Student: A tyrosine sits on a helix of the target, next to an aspartate. The target is a P27 family phage terminase small subunit from Bacillales, and the binder is a nanobody.

Target: MDEKKIKALKNELLKRTNKKSKVHLEKVDRYINLVEIYYSLDDAIKDYGIMITTINGSQEFTKPNPAIAEKNKINSSLIALGKDLGLDVPMPLVGSNDSKSDLI

Starting nanobody: QVQLVESGGGLVQAGDSLTLSCAASGRTYAIFGRGWFRQHPGKEREFVASISTRDGSTYYADSVKGRFTISRDDVKNMVYLQMNSLKPEDTAVYYCAASVTLTGYRDPDNYLYWGQGTQVTVSS

Here is the predicted structure of the unmutated complex.
């Protein structure tokens, strides 16, 4: 987990929210938390391998690292939240006219 | 690597109480649940209790419900098992473990990190 890379990602996401919306800021925080979880699971896989040997009494059992399936679930959540944050479309140009709502 | 160390086991009499402790050290990333399992002589490990590190939800095996309480101290990275009203049937090696999954805290297959175990013996 690289703190500089995470911070740069958060800064890029904040640029996309062009407004002081607490809802969008909360979604950015959740997204960053999911990214941190994803790479924590990735580190667990790197440290322990993709297959885990468990000894139960005198028998050995080999099974997939449980972090693999969990990492896939987190990736699905990242894709969904990313669409909600607009990451699947080009970033709007700065200085576009009248993107502000007239709600008072 | 994550290291889990149990302590607090020993020999007690039926009806006594005992508190087990589990210290976690090392790289403790990707831990979303902490649990206790036990292994009776000649049998496979069975679930005892677990706690989610995300929301504090607790889970208990039916055989210990009402007698055992799991708790945590996130500052000290400790998990505790308070065992009250101990019975000879509770005699086992008790293992603490840490889950890498966000759900399924009763399933030993979701636990990647395991301690060495501590013996609890309850005499009649």
């Amino acid at each position: 987990m690289d703190e500089k890379k995470i911070k740069a990602l958060k800064n890029e996401l904040l640029k996309r929210t062009n407004k002081k919306s607490k809802v969008h800021l909360e979604k950015v925080d959740r997204y960053i938390n999911l990214v941190e979880i994803y790479y924590s699971l990735d580190d667990a896989i790197k440290d322990y391998g993709i297959m885990i040997t468990t000894i139960n009494g005198s028998q050995e059992f080999t099974k997939p690292n449980p972090a693999i399936a969990e990492k896939n679930k987190i990736n699905s959540s990242l894709i969904a939240l990313g669409k909600d944050l607009g990451l699947d479309v080009p970033m709007p140009l700065v200085g576009s006219n009248d993107s502000k709502s007239d709600l008072i | 690597q994550v290291q889990l160390v149990e302590s607090g086991g020993g020999l007690v009499q039926a009806g006594d109480s005992l508190t087990l402790s589990c210290a976690a050290s090392g790289r403790t990333y990707a831990i979303f649940g902490r649990g206790w399992f036990r292994q009776h002589p000649g049998k496979e490990r069975e679930f005892v209790a677990s706690i989610s590190t995300r929301d504090g939800s607790t889970y208990y095996a039916d055989s210990v419900k009402g007698r055992f309480t799991i708790s945590r101290d996130d500052v000290k990275n400790m998990v505790y098992l308070q065992m009250n009203s101990l019975k000879p049937e509770d005699t086992a090696v008790y293992y603490c473990a840490a889950s890498v999954t966000l759900t399924g805290y009763r399933d030993p297959d979701n636990y990647l990190y395991w301690g060495q175990g501590t013996q609890v013996t309850v005499s009649s």

Tutor: That is the target's Tyr48, beside Asp47. Numbering is sequential along each chain, including the nanobody, which carries every substitution. All structures and binding changes here are computed, and none is confirmed by measurement.

Student: Arg27 in CDR1 has no steady contact, while Leu112 in CDR3 packs against target Tyr48, Ile52, Asn65 and Pro66. Do Arg27→Leu and Leu112→Phe together sacrifice predicted strength?

Tutor: Yes, a great deal is predicted to be sacrificed. The mutant has no reliable pose, and the pair cannot tell us which substitution is responsible.

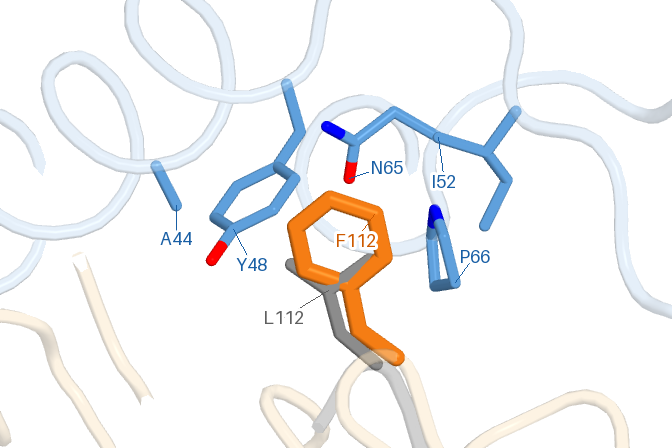
Leu112→Phe near target Tyr48, Ile52 and Pro66, with the old side chain gray, the new one orange and target residues blue. In every panel, a dashed line is a polar contact in that particular model; the text counts only contacts that most of the models share.

Student: Does Leu112→Ile, at that same spot, improve modelled recognition?

Tutor: No, modelled recognition worsens sharply, with no dependable pose. Branching nearer the backbone may fit poorly in these surroundings.

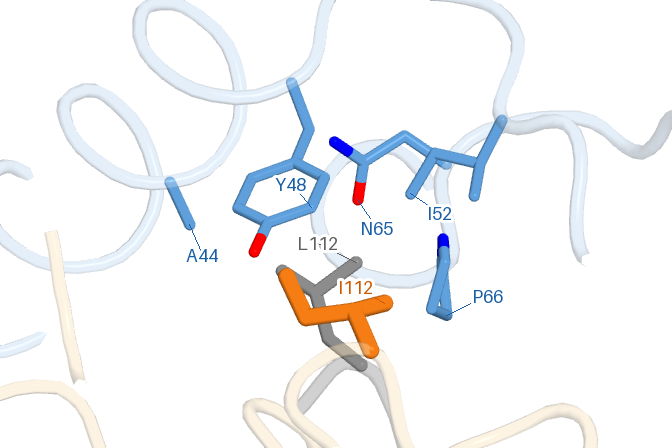
Leu112→Ile near target Tyr48, Ile52 and Pro66.

Student: How does Leu112→Phe alone affect the computed favourability of binding?

Tutor: It drops steeply, and the pose is again uncertain. This substitution does the damage without help, perhaps because the ring is too bulky.

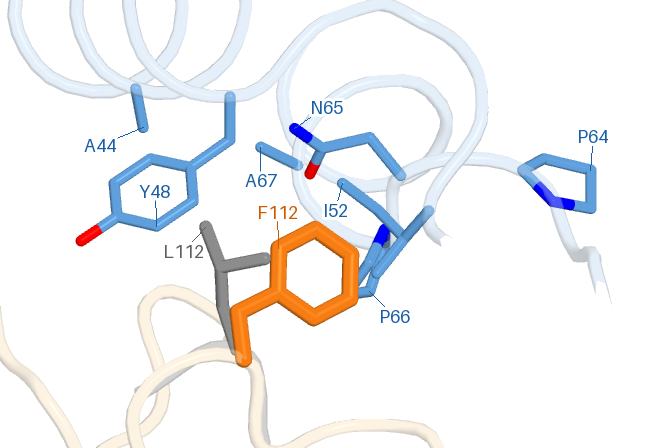
Leu112→Phe, overlaid on the earlier pose, near target Tyr48, Ile52 and Pro66.

Student: Leu102 in CDR3 rests against target Glu70 and hydrogen-bonds to it through the backbone. Does Leu102→Tyr cost predicted strength?

Tutor: Yes, the predicted loss is large. No trustworthy pose emerges, so crowding by the ring is only a guess.

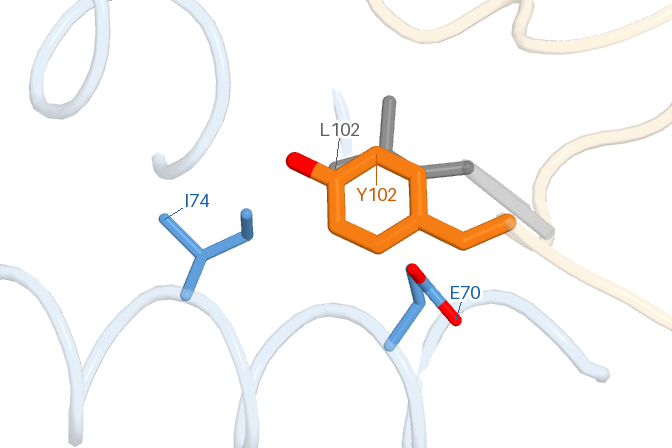
Leu102→Tyr near target Glu70 and Ile74.

Student: Tyr113 in CDR3 packs against target Tyr48. Does Tyr113→Lys improve modelled recognition?

Tutor: Yes, it improves in the model, making this the running best. Lysine only grazes Tyr48, but binder Gln1 and Arg45 gain hydrogen bonds to target Asp47 and Ile55. A flexible, positive side chain may let the nanobody settle better by this acidic helix.

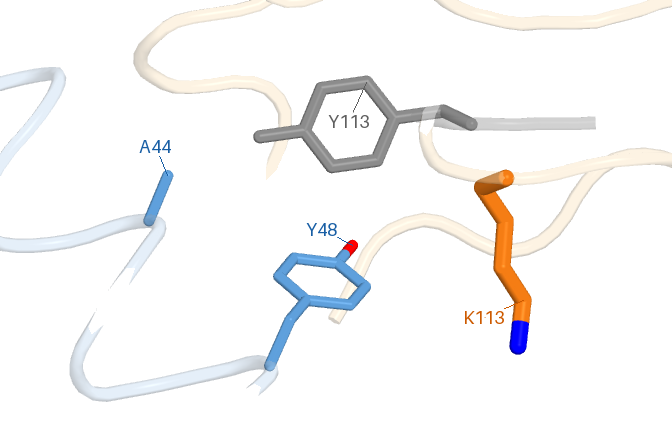
Tyr113→Lys near target Ala44 and Tyr48.

Student: Arg54 in CDR2 brushes target Asn33 and Ile37. How does Arg54→Val affect computed favourability?

Tutor: It goes down. Valine makes no lasting contact, and binder Gln1 loses its bond to Asp47. Arginine's reach may help steady this edge.

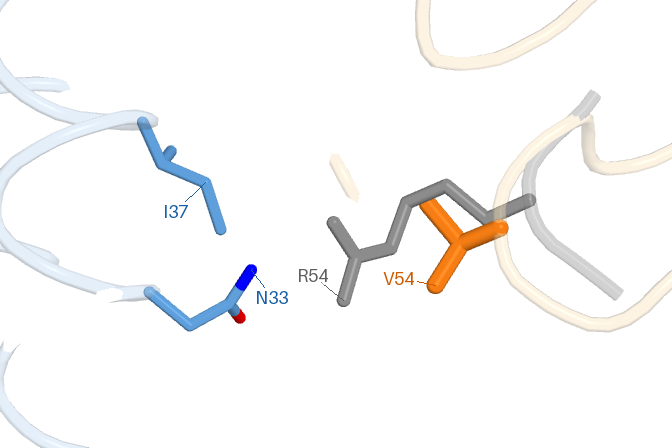
Arg54→Val near target Asn33 and Ile37.

Student: Tyr29 in CDR1 lies against target Asp43, Ala44 and Asp47, hydrogen-bonding to the last, and Lys113 grazes Tyr48. Do Tyr29→Phe and Lys113→Tyr sacrifice predicted strength?

Tutor: Yes, predicted strength falls. Phe29 touches only target Ser40. Tyr113 engages Asp47 and Tyr48, but binder Gln1 and Val2 lose their bonds there, suggesting competition for that patch. Either substitution could contribute.

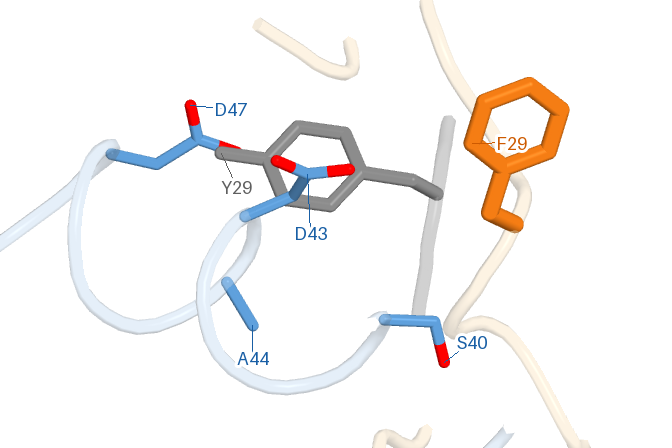
Tyr29→Phe near target Ser40, Asp43, Ala44 and Asp47.

Student: Phe32 in CDR1 packs against target Ile37 and Leu41, with Arg54 at the rim. Do Phe32→Trp and Arg54→Glu improve modelled recognition?

Tutor: No, it is predicted to be much poorer. Tryptophan keeps only Ile37, and glutamate finds no steady partner. Ring size or reversed charge could be responsible.

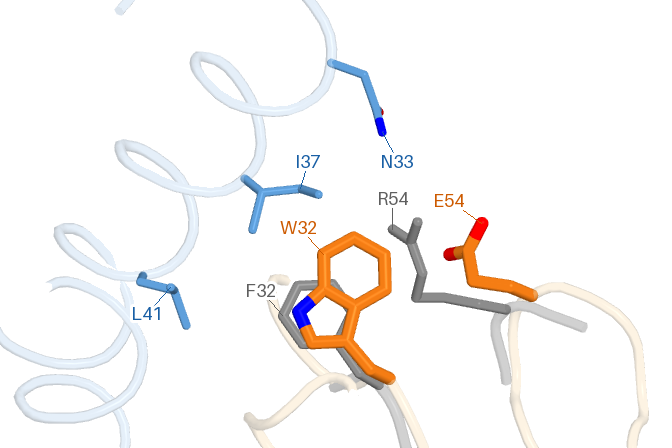
Phe32→Trp and Arg54→Glu near target Asn33, Ile37 and Leu41.

Student: Tyr29 still bonds to target Asp47, and Leu112 now rests on Tyr48 and Ile52. How do Tyr29→Arg and Leu112→Ile affect computed favourability?

Tutor: It goes up, and both join Lys113 in the running best. Arg29 hydrogen-bonds to target Ser40, and its charge may suit the nearby aspartates. Ile112 keeps leucine's contacts. It fares badly alone in the starting design, so context seems to matter, though neither substitution can take sole credit.

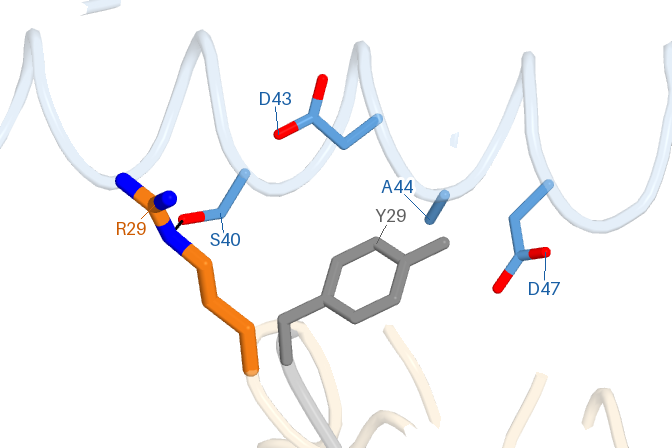
Tyr29→Arg near target Ser40, Asp43 and Asp47.

Student: In CDR3, Val100 packs against target Pro66 and Ala67, and Asn110 skims Pro66. Do Val100→Tyr and Asn110→Leu sacrifice predicted strength?

Tutor: Yes, the predicted sacrifice is heavy. Tyr100 reaches target Ala44 and Tyr48 instead, Leu110 meets Pro66, and binder Arg29 loses its Ser40 bond. The larger residues may disturb the loop's seating.

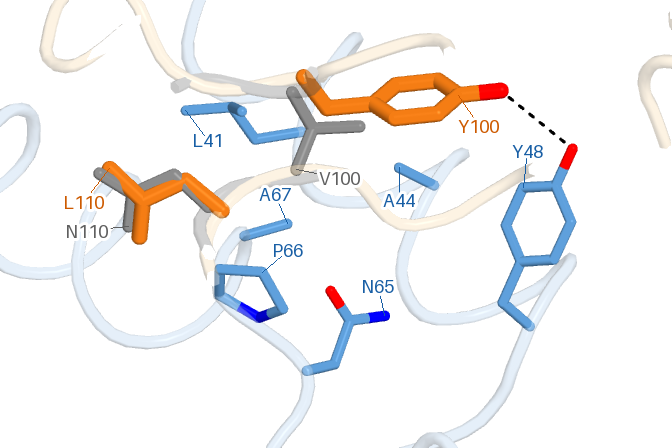
Val100→Tyr and Asn110→Leu near target Ala44, Tyr48, Pro66 and Ala67.

Student: Ala30 in CDR1 touches target Ser40. Does Ala30→Tyr improve modelled recognition?

Tutor: Yes, modelled recognition improves, and Tyr30 enters the running best. It lies along target Ser40, Asp43, Ala44, Asp47 and Tyr48, hydrogen-bonding to Asp47. A ring with a polar tip probably suits this helix face, where small alanine leaves room.

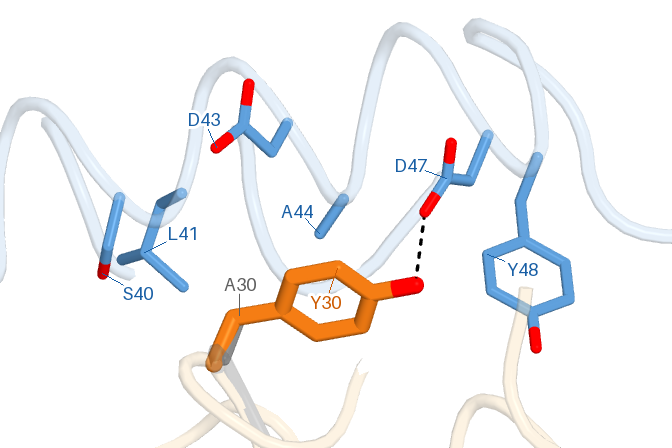
Ala30→Tyr near target Ser40, Asp43, Ala44, Asp47 and Tyr48.

Student: Leu102 now packs against target Ile37, Glu70 and Ile74. How does Leu102→Ile affect computed favourability?

Tutor: It is essentially unaffected, so leucine stays. Isoleucine keeps the Ile37 contact and the backbone bond to Glu70, which may be enough.

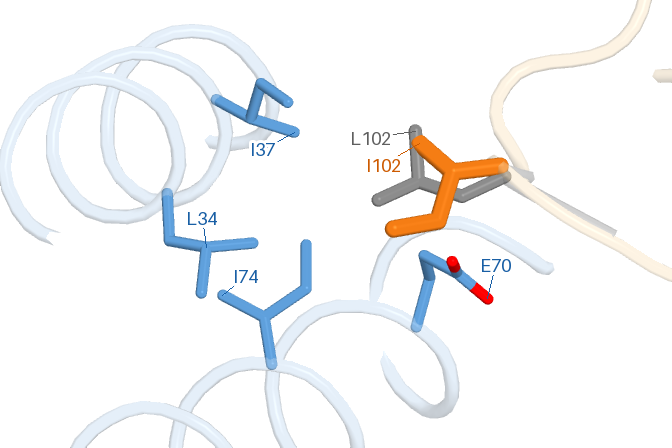
Leu102→Ile near target Ile37, Glu70 and Ile74.

Student: Tyr111 in CDR3 hardly touches target Lys63. Does Tyr111→Asn cost predicted strength?

Tutor: Yes, severely in the prediction, which finds no reliable pose. So light a contact cannot explain that; the ring may support the loop itself.

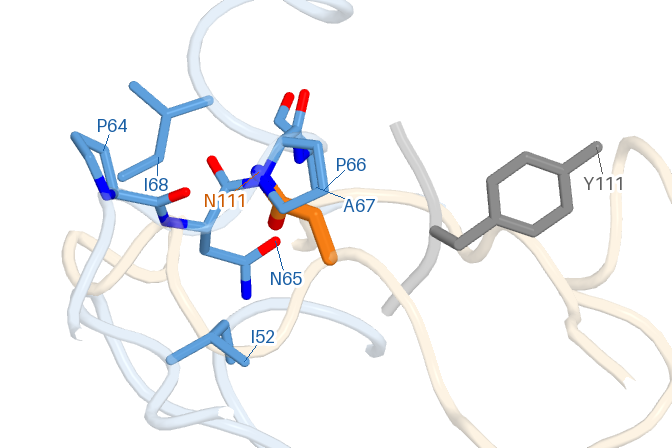
Tyr111→Asn, overlaid on the earlier pose, near target Ile52, Pro64 and Pro66.

Student: Asp109 in CDR3 holds target Lys63 by packing, a salt bridge and a backbone hydrogen bond, while Leu102 sits by Ile37 and Ile74. Do Leu102→Asn and Asp109→Glu improve modelled recognition?

Tutor: No, it worsens in the model. Asn102 has no steady contact, and Glu109 keeps the salt bridge but loses the backbone bond. Either loss might matter.

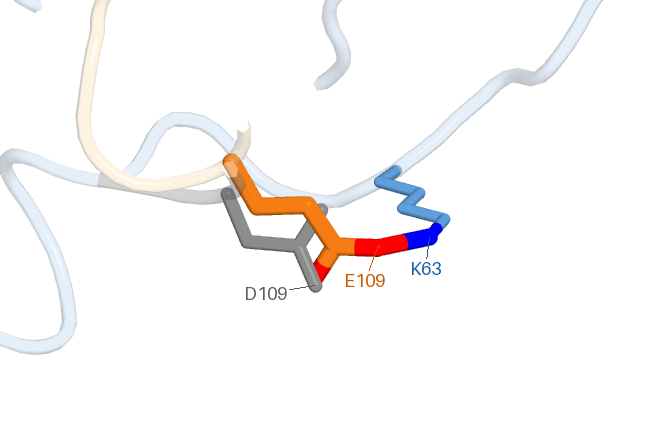
Asp109→Glu near target Lys63.

Student: Thr101 in CDR3 rests on target Glu70, and Asn110 skims Pro66. How do Thr101→His and Asn110→Met affect computed favourability?

Tutor: It falls a long way. Histidine adds Pro66 packing and a Glu70 hydrogen bond, methionine has no lasting contact, and binder Gln39 loses its bond to target Asn56. The contacts do not clearly explain so large a drop.

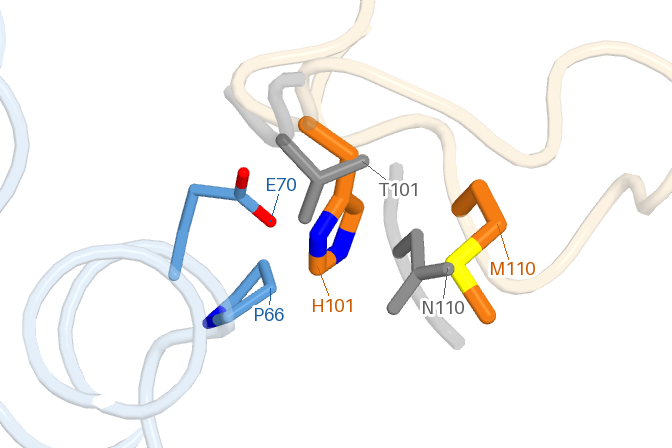
Thr101→His and Asn110→Met near target Pro66 and Glu70.

Student: Ile112 packs against target Tyr48 and Ile52, with Asn110 still by Pro66. Do Asn110→Gln and Ile112→Gln sacrifice predicted strength?

Tutor: Yes, predicted strength plunges, and no credible pose remains. A polar amide may suit that hydrophobic patch poorly, but Gln110 could contribute too.

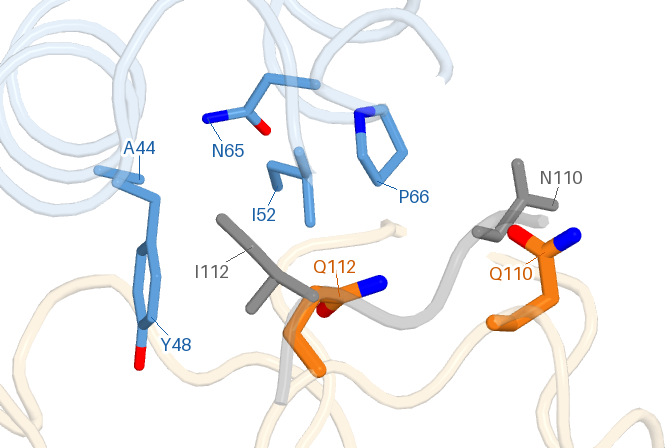
Ile112→Gln and Asn110→Gln near target Tyr48, Ile52 and Pro66.

Student: Tyr30 spans the target helix from Ser40 to Tyr48, and Arg54 now hydrogen-bonds to Asn33. Do Tyr30→Ser and Arg54→His improve modelled recognition?

Tutor: No, it is predicted to be far worse. Serine reaches only Ser40 and Ala44, histidine has no steady partner, and binder Arg27 loses a salt bridge to target Asp43. Both replacements may simply be too short.

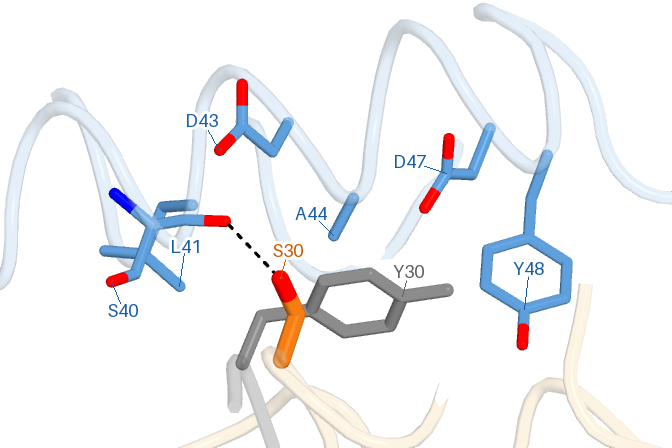
Tyr30→Ser near target Ser40, Ala44, Asp47 and Tyr48.

Student: Asp109 still pairs with target Lys63. How does Asp109→Trp affect computed favourability?

Tutor: It hardly changes, so aspartate stays. Tryptophan loses the salt bridge but keeps the packing and backbone bond, and binder Tyr111 gains a backbone bond to Lys63. The charge appears replaceable.

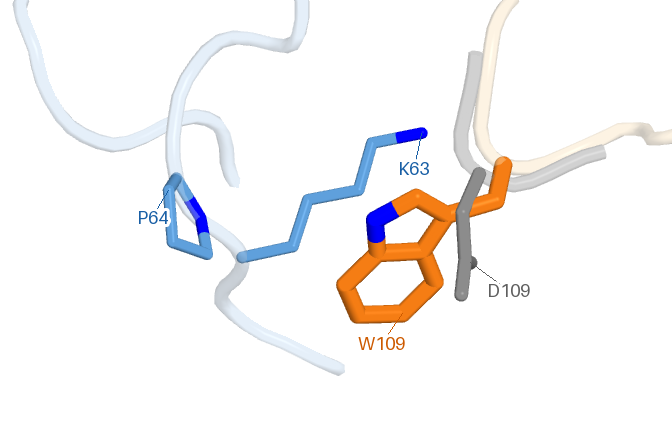
Asp109→Trp near target Lys63 and Pro64.

Student: Which design is best overall?

Tutor: The one carrying Tyr29→Arg, Ala30→Tyr, Leu112→Ile and Tyr113→Lys. It is predicted to bind far better than the start, with a confidently modelled interface.

Final nanobody: QVQLVESGGGLVQAGDSLTLSCAASGRTRYIFGRGWFRQHPGKEREFVASISTRDGSTYYADSVKGRFTISRDDVKNMVYLQMNSLKPEDTAVYYCAASVTLTGYRDPDNYIKWGQGTQVTVSS

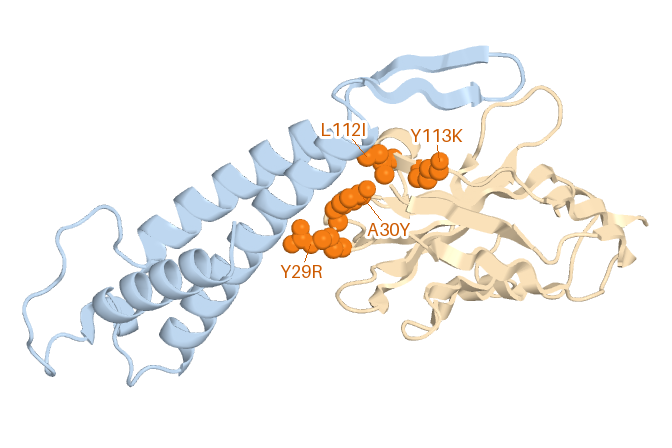
The final complex, with the target pale blue, the binder pale orange and side chains that differ from the start as orange spheres.

Student: What does this target want from a binder?

Tutor: Along the helix bearing target Asp43, Asp47 and Tyr48, the predictions favor tyrosine at binder position 30 amid positive side chains. Arg27 and Arg29 form salt bridges with the aspartates, while Lys113 rests on Tyr48 and seems to leave room for Gln1 and Val2.

They also favor moderate aliphatic residues in CDR3: Val100 against target Pro66 and Ala67, leucine or isoleucine at 102 by Ile37, and Ile112, in this background, against Tyr48 and Ile52. Binder Phe32 covers Ile37, Arg54 reaches Asn33, and Tyr111 is worth keeping despite its light contact. At 109, the backbone bond to target Lys63 may matter more than charge.

They argue against the aromatic rings tried at 102 and 112 and against shortening Arg54. Polar residues at 102 or 112 and replacements for Asn110 also fare poorly, although those appear only in paired substitutions.